The target was a rhodanese-like domain-containing protein from a Sphingobacteriaceae bacterium.

Target sequence: MKNRNGMLMLTVAFSLILLSNCQSQTNNKQEVEPQKNEIMKNKEIIVDVRSPEEWEFDGHADCSVNYPLDEIQDKVEDLKKYDHIVLVCRSGNRAGVAKRILEQAGLKNVENKGPWQNAVCPN

Starting nanobody, numbered sequentially along its chain: QVQLVESGGGLVQAGGSLRLSCGASGTIPSSWVRGWYRQASGKQRELVASINGAGRTIYADSVKGRFTISRDNAKNTVYLQMNSLKPEDTAVYYCKAADIGVPDGPEYWGQGTQVTVSS

This is the structural model for those sequences.
């Protein structure tokens, strides 16, 4: 039967034996979950350093956060937990200033991608 | 050149209200954004509220539901109604007018008005 999900056979007394075998097989599939530690090692943030008005009213990349240049020094501790920091703004000028600020604060792997339209949202 | 002047700041007890006003010495196009920012001692300046030419508003999370921005184009004035004030709202409040539709567009700031909320 092409619609055989096995559930009609499982409702009969004989299906209890099949459930025991399927339970052993099903438990082996739990280990396919991704390793959380590897995901944390590649953690990226896209930071738009434009004004809040530009970010909200002019549009922005959906995956970006808005840390305006005037506020970026207060965000250093939050940004330290990322492996890669991508900075965008309108043209790249403010992102360049932000990059210098973050590097002087000890952050590594800080990239200026220029205009916010260049942001590529990771999956 | 346009000058922005804030008024209505002062000392108020927690739970109280203040209304800030921001007047302008020249014409500000209705298409420009108008906003309120604040700077607490030892902190960087942060957005409080902003309103665009279409009347769409944004608010900092810390003030949503308590503060209301509005504008009166006939009086060339923008307001910030601040209700349920908390000591954490203590700061110098600045008004802003900016043309965000053009690269490096004009941006004007007021001199600031002190708001102090006592516990």

All structures and binding effects described here were predicted by computation, not measured in a laboratory.

## Trial 1

On this prediction, changing binder Ile100 to Ala and Val102 to Leu made binding far weaker. In the CDR3 loop, Ile100 had rested against target Glu53, Glu54 and Phe57, while Val102 only grazed target Arg90. The variant had no reliable placement, plausibly because alanine removed most of that packing surface, though neither substitution was tested alone.

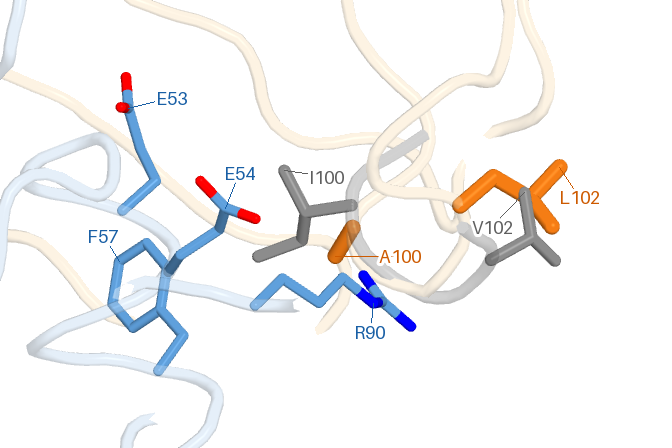
Ile100 to Ala and Val102 to Leu overlaid on the earlier pose, with old side chains gray, new ones orange, and target Glu53, Glu54, Phe57 and Arg90 blue. These views use one predicted model apiece and draw its polar contacts as dashes; the text follows the consensus of the predictions, so the two can differ.

## Trial 2

Once the binder acquired Ser50 to Asp and Asn52 to Pro, the modelled complex was far less stable. In CDR2, Ser50 had hydrogen-bonded to target Glu53, and Asn52 had touched target Phe57. No dependable pose emerged; aspartate may have repelled the glutamate, and proline may have distorted the loop.

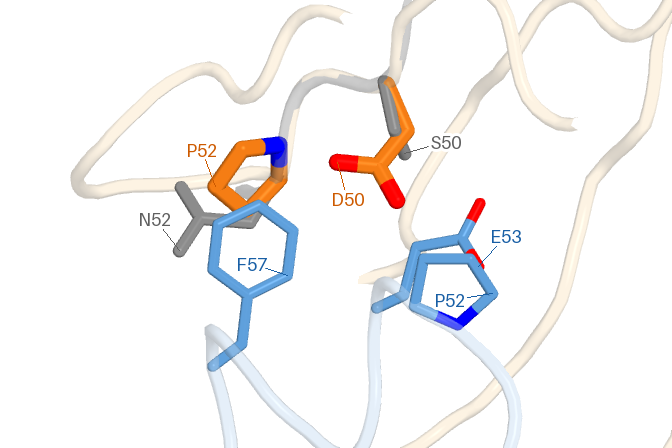
Ser50 to Asp and Asn52 to Pro on the earlier pose, beside target Glu53 and Phe57.

## Trial 3

When Ser50 to Asn and Ile100 to Gln were introduced, the predicted complex was much weaker. Both original residues had contacted target Glu53. The new geometry was uncertain, but asparagine may have crowded that site, while glutamine made a hydrophobic neighbour of target Phe57 polar.

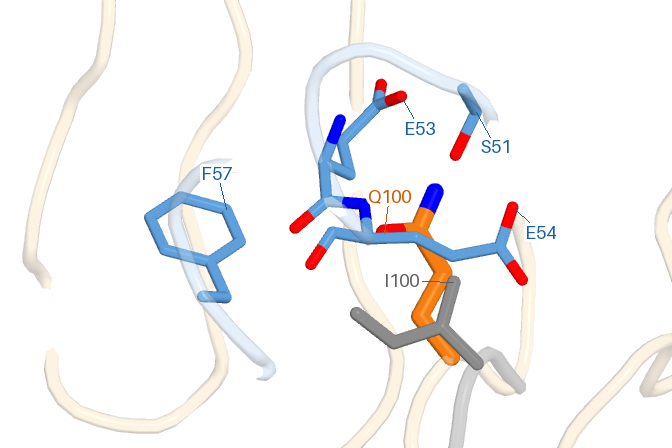
Ile100 to Gln on the earlier pose, near target Glu53, Glu54 and Phe57.

## Trial 4

The variant with Ile58 to Asn and Val102 to Asp was predicted to bind far more loosely than the best design so far. Binder Ile58 had lain against target Glu53, Glu56 and Phe57. An amide probably suited the aromatic ring less well, although no trustworthy pose was available to confirm this.

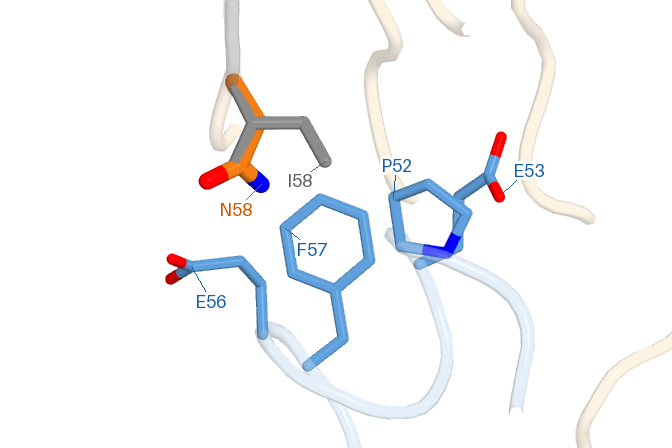
Ile58 to Asn on the earlier pose, facing target Glu53, Glu56 and Phe57.

## Trial 5

The expectation from modelling was that Ser50 to Lys and Arg56 to Val greatly weakened binding. Lysine might have paired with target Glu53, yet the binder found no clear position. Perhaps lysine was too long for serine's space, or valine too short to replace arginine against target Phe57.

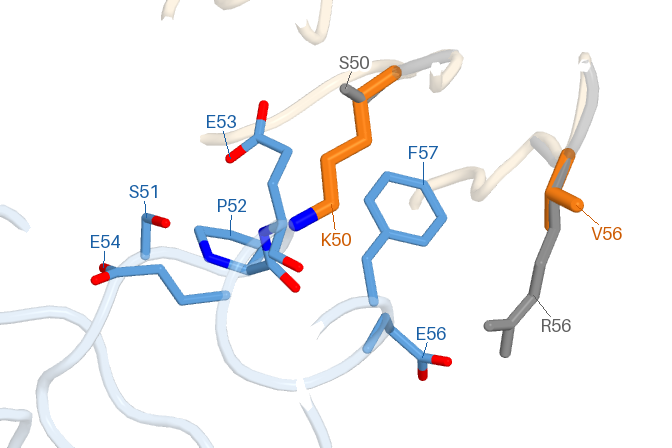
Ser50 to Lys and Arg56 to Val on the earlier pose, around target Glu53 and Phe57.

## Trial 6

With Ile58 to Leu and Val102 to Arg, the predicted association deteriorated sharply. The new contacts could not be established. Leucine, though hydrophobic, branches differently and may have fitted poorly against target Glu56 and Phe57, while the added positive charge may have repelled target Arg90.

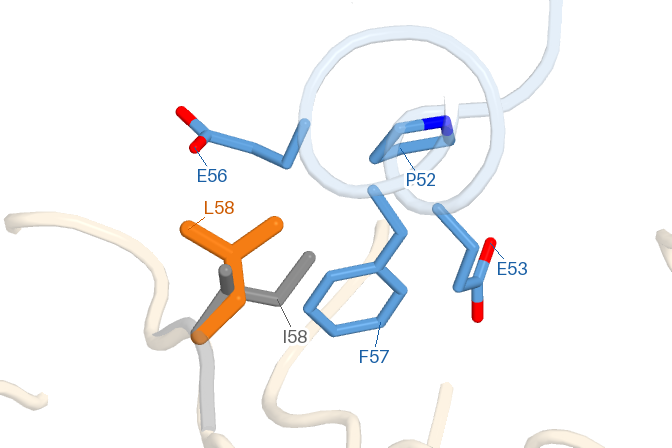
Ile58 to Leu on the earlier pose, beside target Glu53, Glu56 and Phe57.

## Trial 7

According to the prediction, Asn52 to Val and Ile100 to Lys made binding weaker. Both positions had bordered target Phe57, and the variant lacked a convincing pose. Any attraction between lysine and target Glu53 or Glu54 apparently failed to compensate for the altered packing.

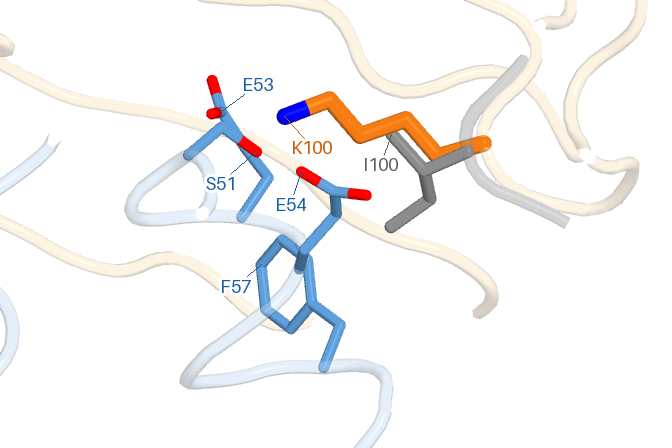
Ile100 to Lys on the earlier pose, near target Glu53, Glu54 and Phe57.

## Trial 8

After the binder took on Ile100 to Ser and Gly101 to Ile, the computed complex was much less stable. Its arrangement was uncertain. Serine offered little to replace isoleucine against target Phe57, and losing the glycine, which had brushed target Arg90, may have restricted the shape of CDR3.

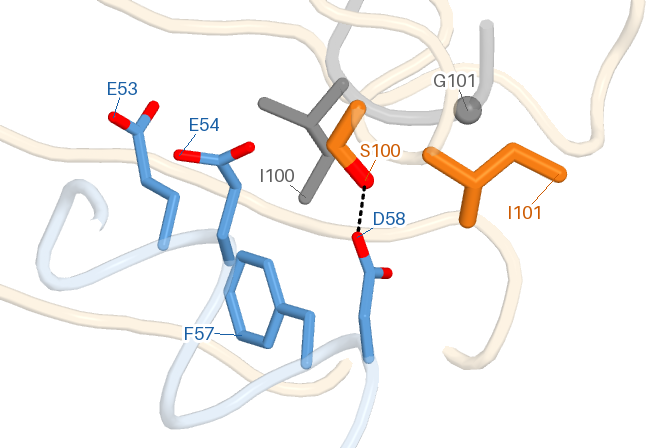
Ile100 to Ser and Gly101 to Ile, with target Glu53, Glu54, Phe57 and Asp58.

## Trial 9

Introducing Ile51 to Tyr and Asn52 to Tyr gave a weaker predicted complex. The binder sat differently: position 52 left target Phe57 to contact target Gln73 and Gln104 and hydrogen-bond to the backbone of target Ile101 and Ala105. Position 51, formerly just touching Phe57, had no consistent partner. The rings may have been too bulky for the original site.

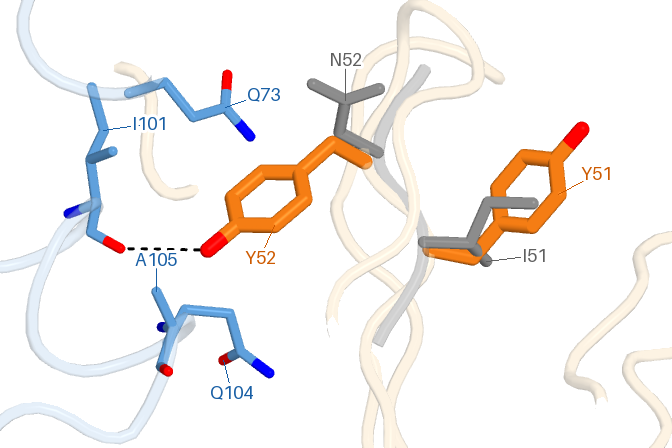
Ile51 to Tyr and Asn52 to Tyr, with the old binder overlaid on the new pose near target Gln73, Ile101, Gln104 and Ala105.

## Trial 10

A binder carrying Pro103 to Ser and Pro106 to Asp was predicted to be about on par with the best design so far. Position 103 traded packing against target Arg90 for a hydrogen bond to it, apparently an even exchange. Position 106 made no lasting contact either way. Neither substitution was kept.

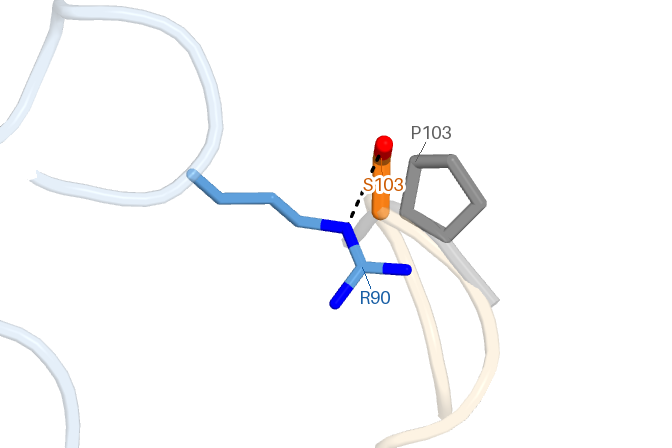
Pro103 to Ser beside target Arg90.

## Trial 11

Modelling suggested that Ser50 to Arg and Lys96 to Asn weakened binding greatly. Target Glu53 had received a hydrogen bond from Ser50 and a salt bridge from Lys96. Asparagine could not supply that charge, and the lack of a settled pose suggested that arginine at position 50 was no substitute.

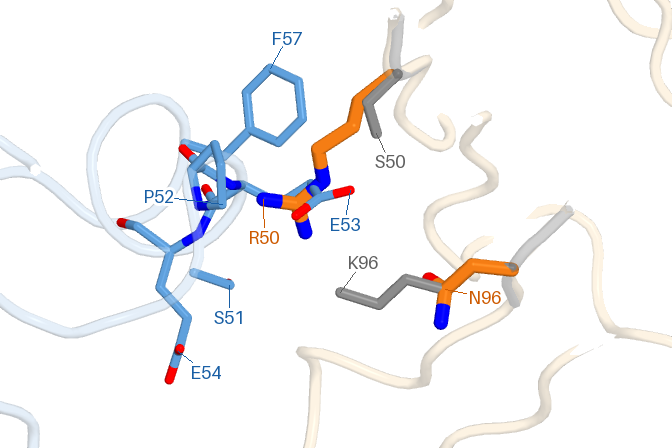
Ser50 to Arg and Lys96 to Asn on the earlier pose, around target Glu53, Glu54 and Phe57.

## Trial 12

With Ile58 to Val and Pro103 to Asp, the modelled association improved. Valine stayed against target Glu56 and Phe57 but no longer reached Glu53. Aspartate kept the contact with target Arg90 and added a hydrogen bond to target Ser91, its charge plausibly suiting this basic patch.

Elsewhere, binder Ser50 let go of target Glu53, while binder Lys96 packed against it. Binder Tyr37 gained contact with target Pro52, and binder Gln44 hydrogen-bonded to target Lys75. Neither substitution could be credited alone, and both were carried forward.

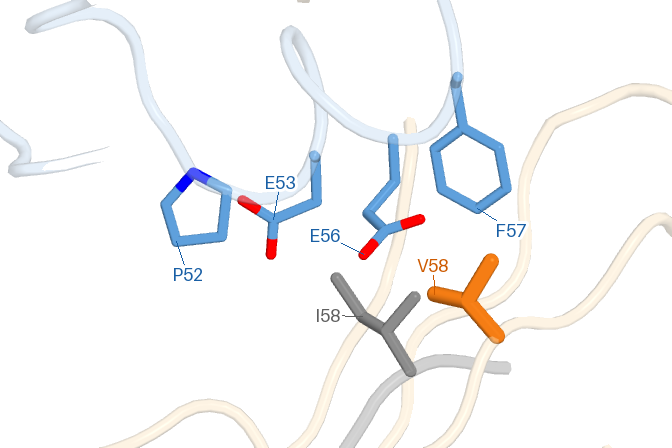
Ile58 to Val beside target Pro52, Glu53, Glu56 and Phe57.

## Trial 13

On this prediction, Ala54 to Glu and Glu107 to Lys made binding stronger. Neither binder position had held a steady contact, and afterwards only Lys107 lightly touched target Asp70, while binder Asp104 gained packing against target Arg94. Reversing the charge near Asp70 may have helped, but the contacts explained little. Both substitutions joined the best design so far.

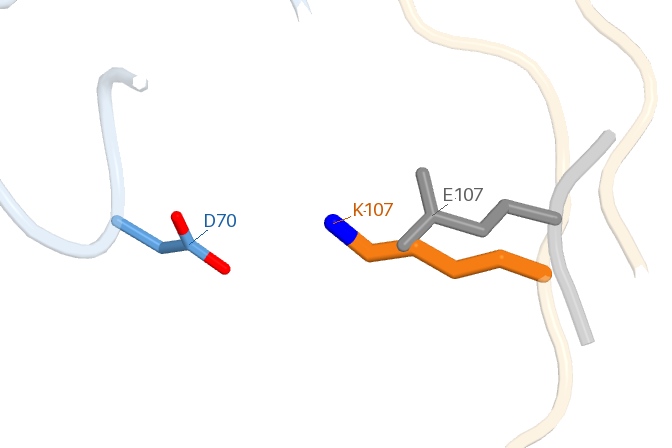
Glu107 to Lys near target Asp70.

## Trial 14

Once the binder acquired Gly101 to Pro and Asp104 to Ser, the predicted complex was less stable. Gly101's backbone hydrogen bond to target Arg90 and Asp104's packing against target Arg94 gave way to glancing contacts with target Asp58 and Arg90, respectively. The pose shifted, restoring binder Ser50's bond to target Glu53 but costing binder Val33 and Tyr37 their packing there. Proline's rigidity or the lost charge could have been responsible.

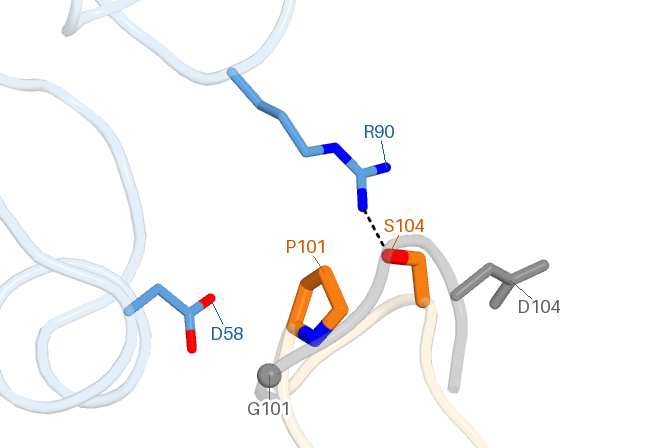
Gly101 to Pro and Asp104 to Ser, with the old binder overlaid on the new pose near target Asp58 and Arg90.

## Trial 15

When Asn52 to Phe and Thr57 to Val were introduced, the modelled complex was far weaker. Binder Asn52 had leaned on target Phe57, which binder Thr57 scarcely reached. Aromatic stacking was conceivable, but no reliable pose appeared, perhaps because this site depended on asparagine's compact, polar shape.

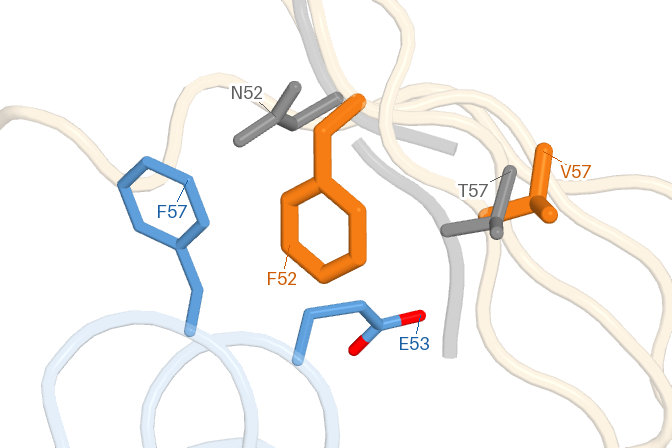
Asn52 to Phe and Thr57 to Val, with target Glu53 and Phe57.

## Trial 16

The variant with Gly101 to Leu and Asp103 to Pro was computed to bind much more loosely than the best design so far. Asp103 had by now engaged target Arg90 and Ser91 and formed a salt bridge with target Arg94; proline merely rested against Arg94. Binder positions 100, 101 and 102 also lost their backbone hydrogen bonds to Arg90, suggesting that both loop shape and charge mattered.

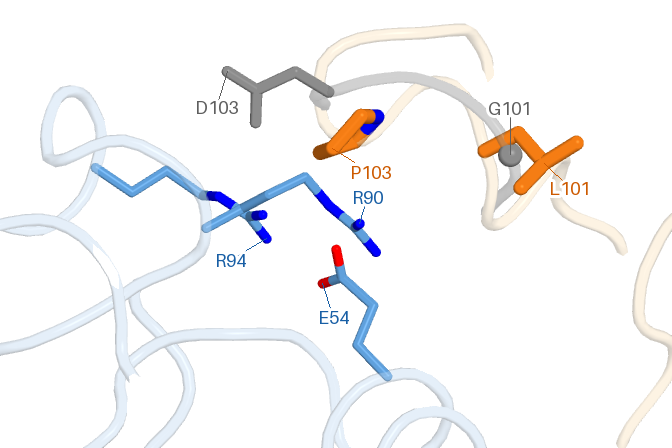
Gly101 to Leu and Asp103 to Pro, with the old binder overlaid on the new pose near target Glu54, Arg90 and Arg94.

## Trial 17

The computed expectation was that Ser50 to Gly and Asn52 to Phe severely weakened binding. Both original residues had flanked target Phe57, and the variant could not be placed with confidence. Phenylalanine was again a suspect, although glycine also removed a contacting side chain.

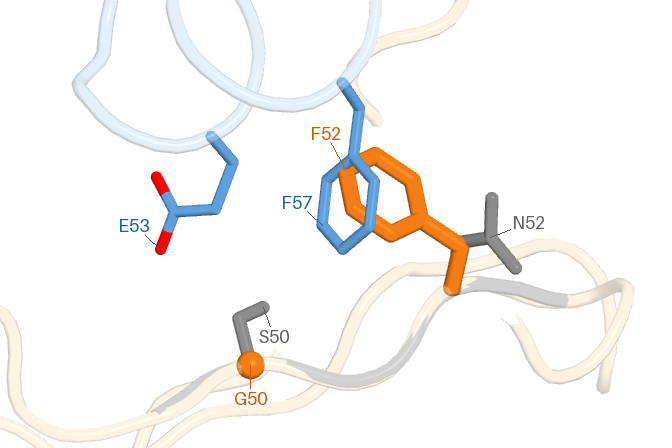
Ser50 to Gly and Asn52 to Phe on the earlier pose, beside target Glu53 and Phe57.

## Trial 18

With Arg56 to Ile and Asp104 to Leu, the predicted association deteriorated. Isoleucine still touched target Phe57 but lost arginine's hydrogen bond to its backbone. Leucine still touched target Arg94 but lacked aspartate's complementary charge. Packing alone seemed insufficient at one or both sites.

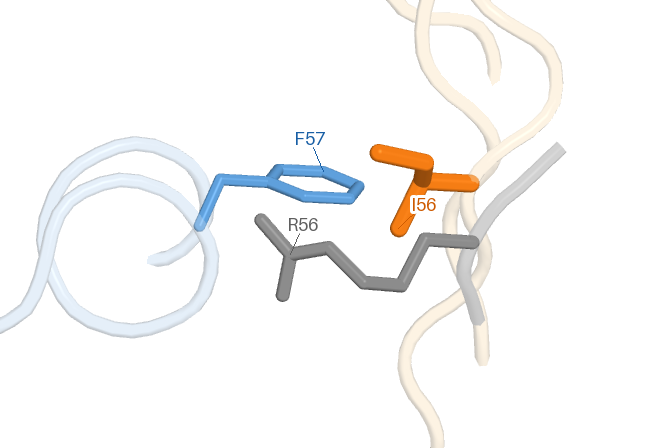
Arg56 to Ile against target Phe57.

## What the predictions favored

The best design overall combined Ala54 to Glu, Ile58 to Val, Pro103 to Asp and Glu107 to Lys. It was predicted to bind far better than the starting nanobody, with moderate confidence in its interface.

Final sequence: QVQLVESGGGLVQAGGSLRLSCGASGTIPSSWVRGWYRQASGKQRELVASINGEGRTVYADSVKGRFTISRDNAKNTVYLQMNSLKPEDTAVYYCKAADIGVDDGPKYWGQGTQVTVSS

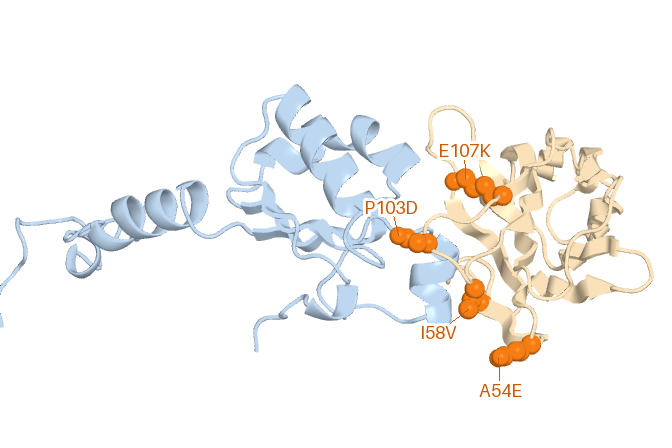
The final complex, with the target pale blue, the binder pale orange and the substituted side chains as orange spheres.

The predictions favored a binder that surrounded target Phe57 with hydrophobic, beta-branched Val33, Val58 and Ile100, compact polar Ser50 and Asn52, and hydrogen-bonding Arg56. Target Glu53 was met by binder Tyr37's hydrogen bond and Lys96's positive charge. At the target's basic patch, the preferred CDR3 kept Gly101, offered its backbone to Arg90, and placed acidic Asp103 and Asp104 beside Arg94.

Because substitutions came in pairs, the preferences at single positions remained inferences. With that caution, the predictions argued against shrinking Ile100 or making it polar, resizing or charging Ser50, putting aromatic rings at position 52, replacing Gly101, or removing the charges that faced target Glu53 and Arg94.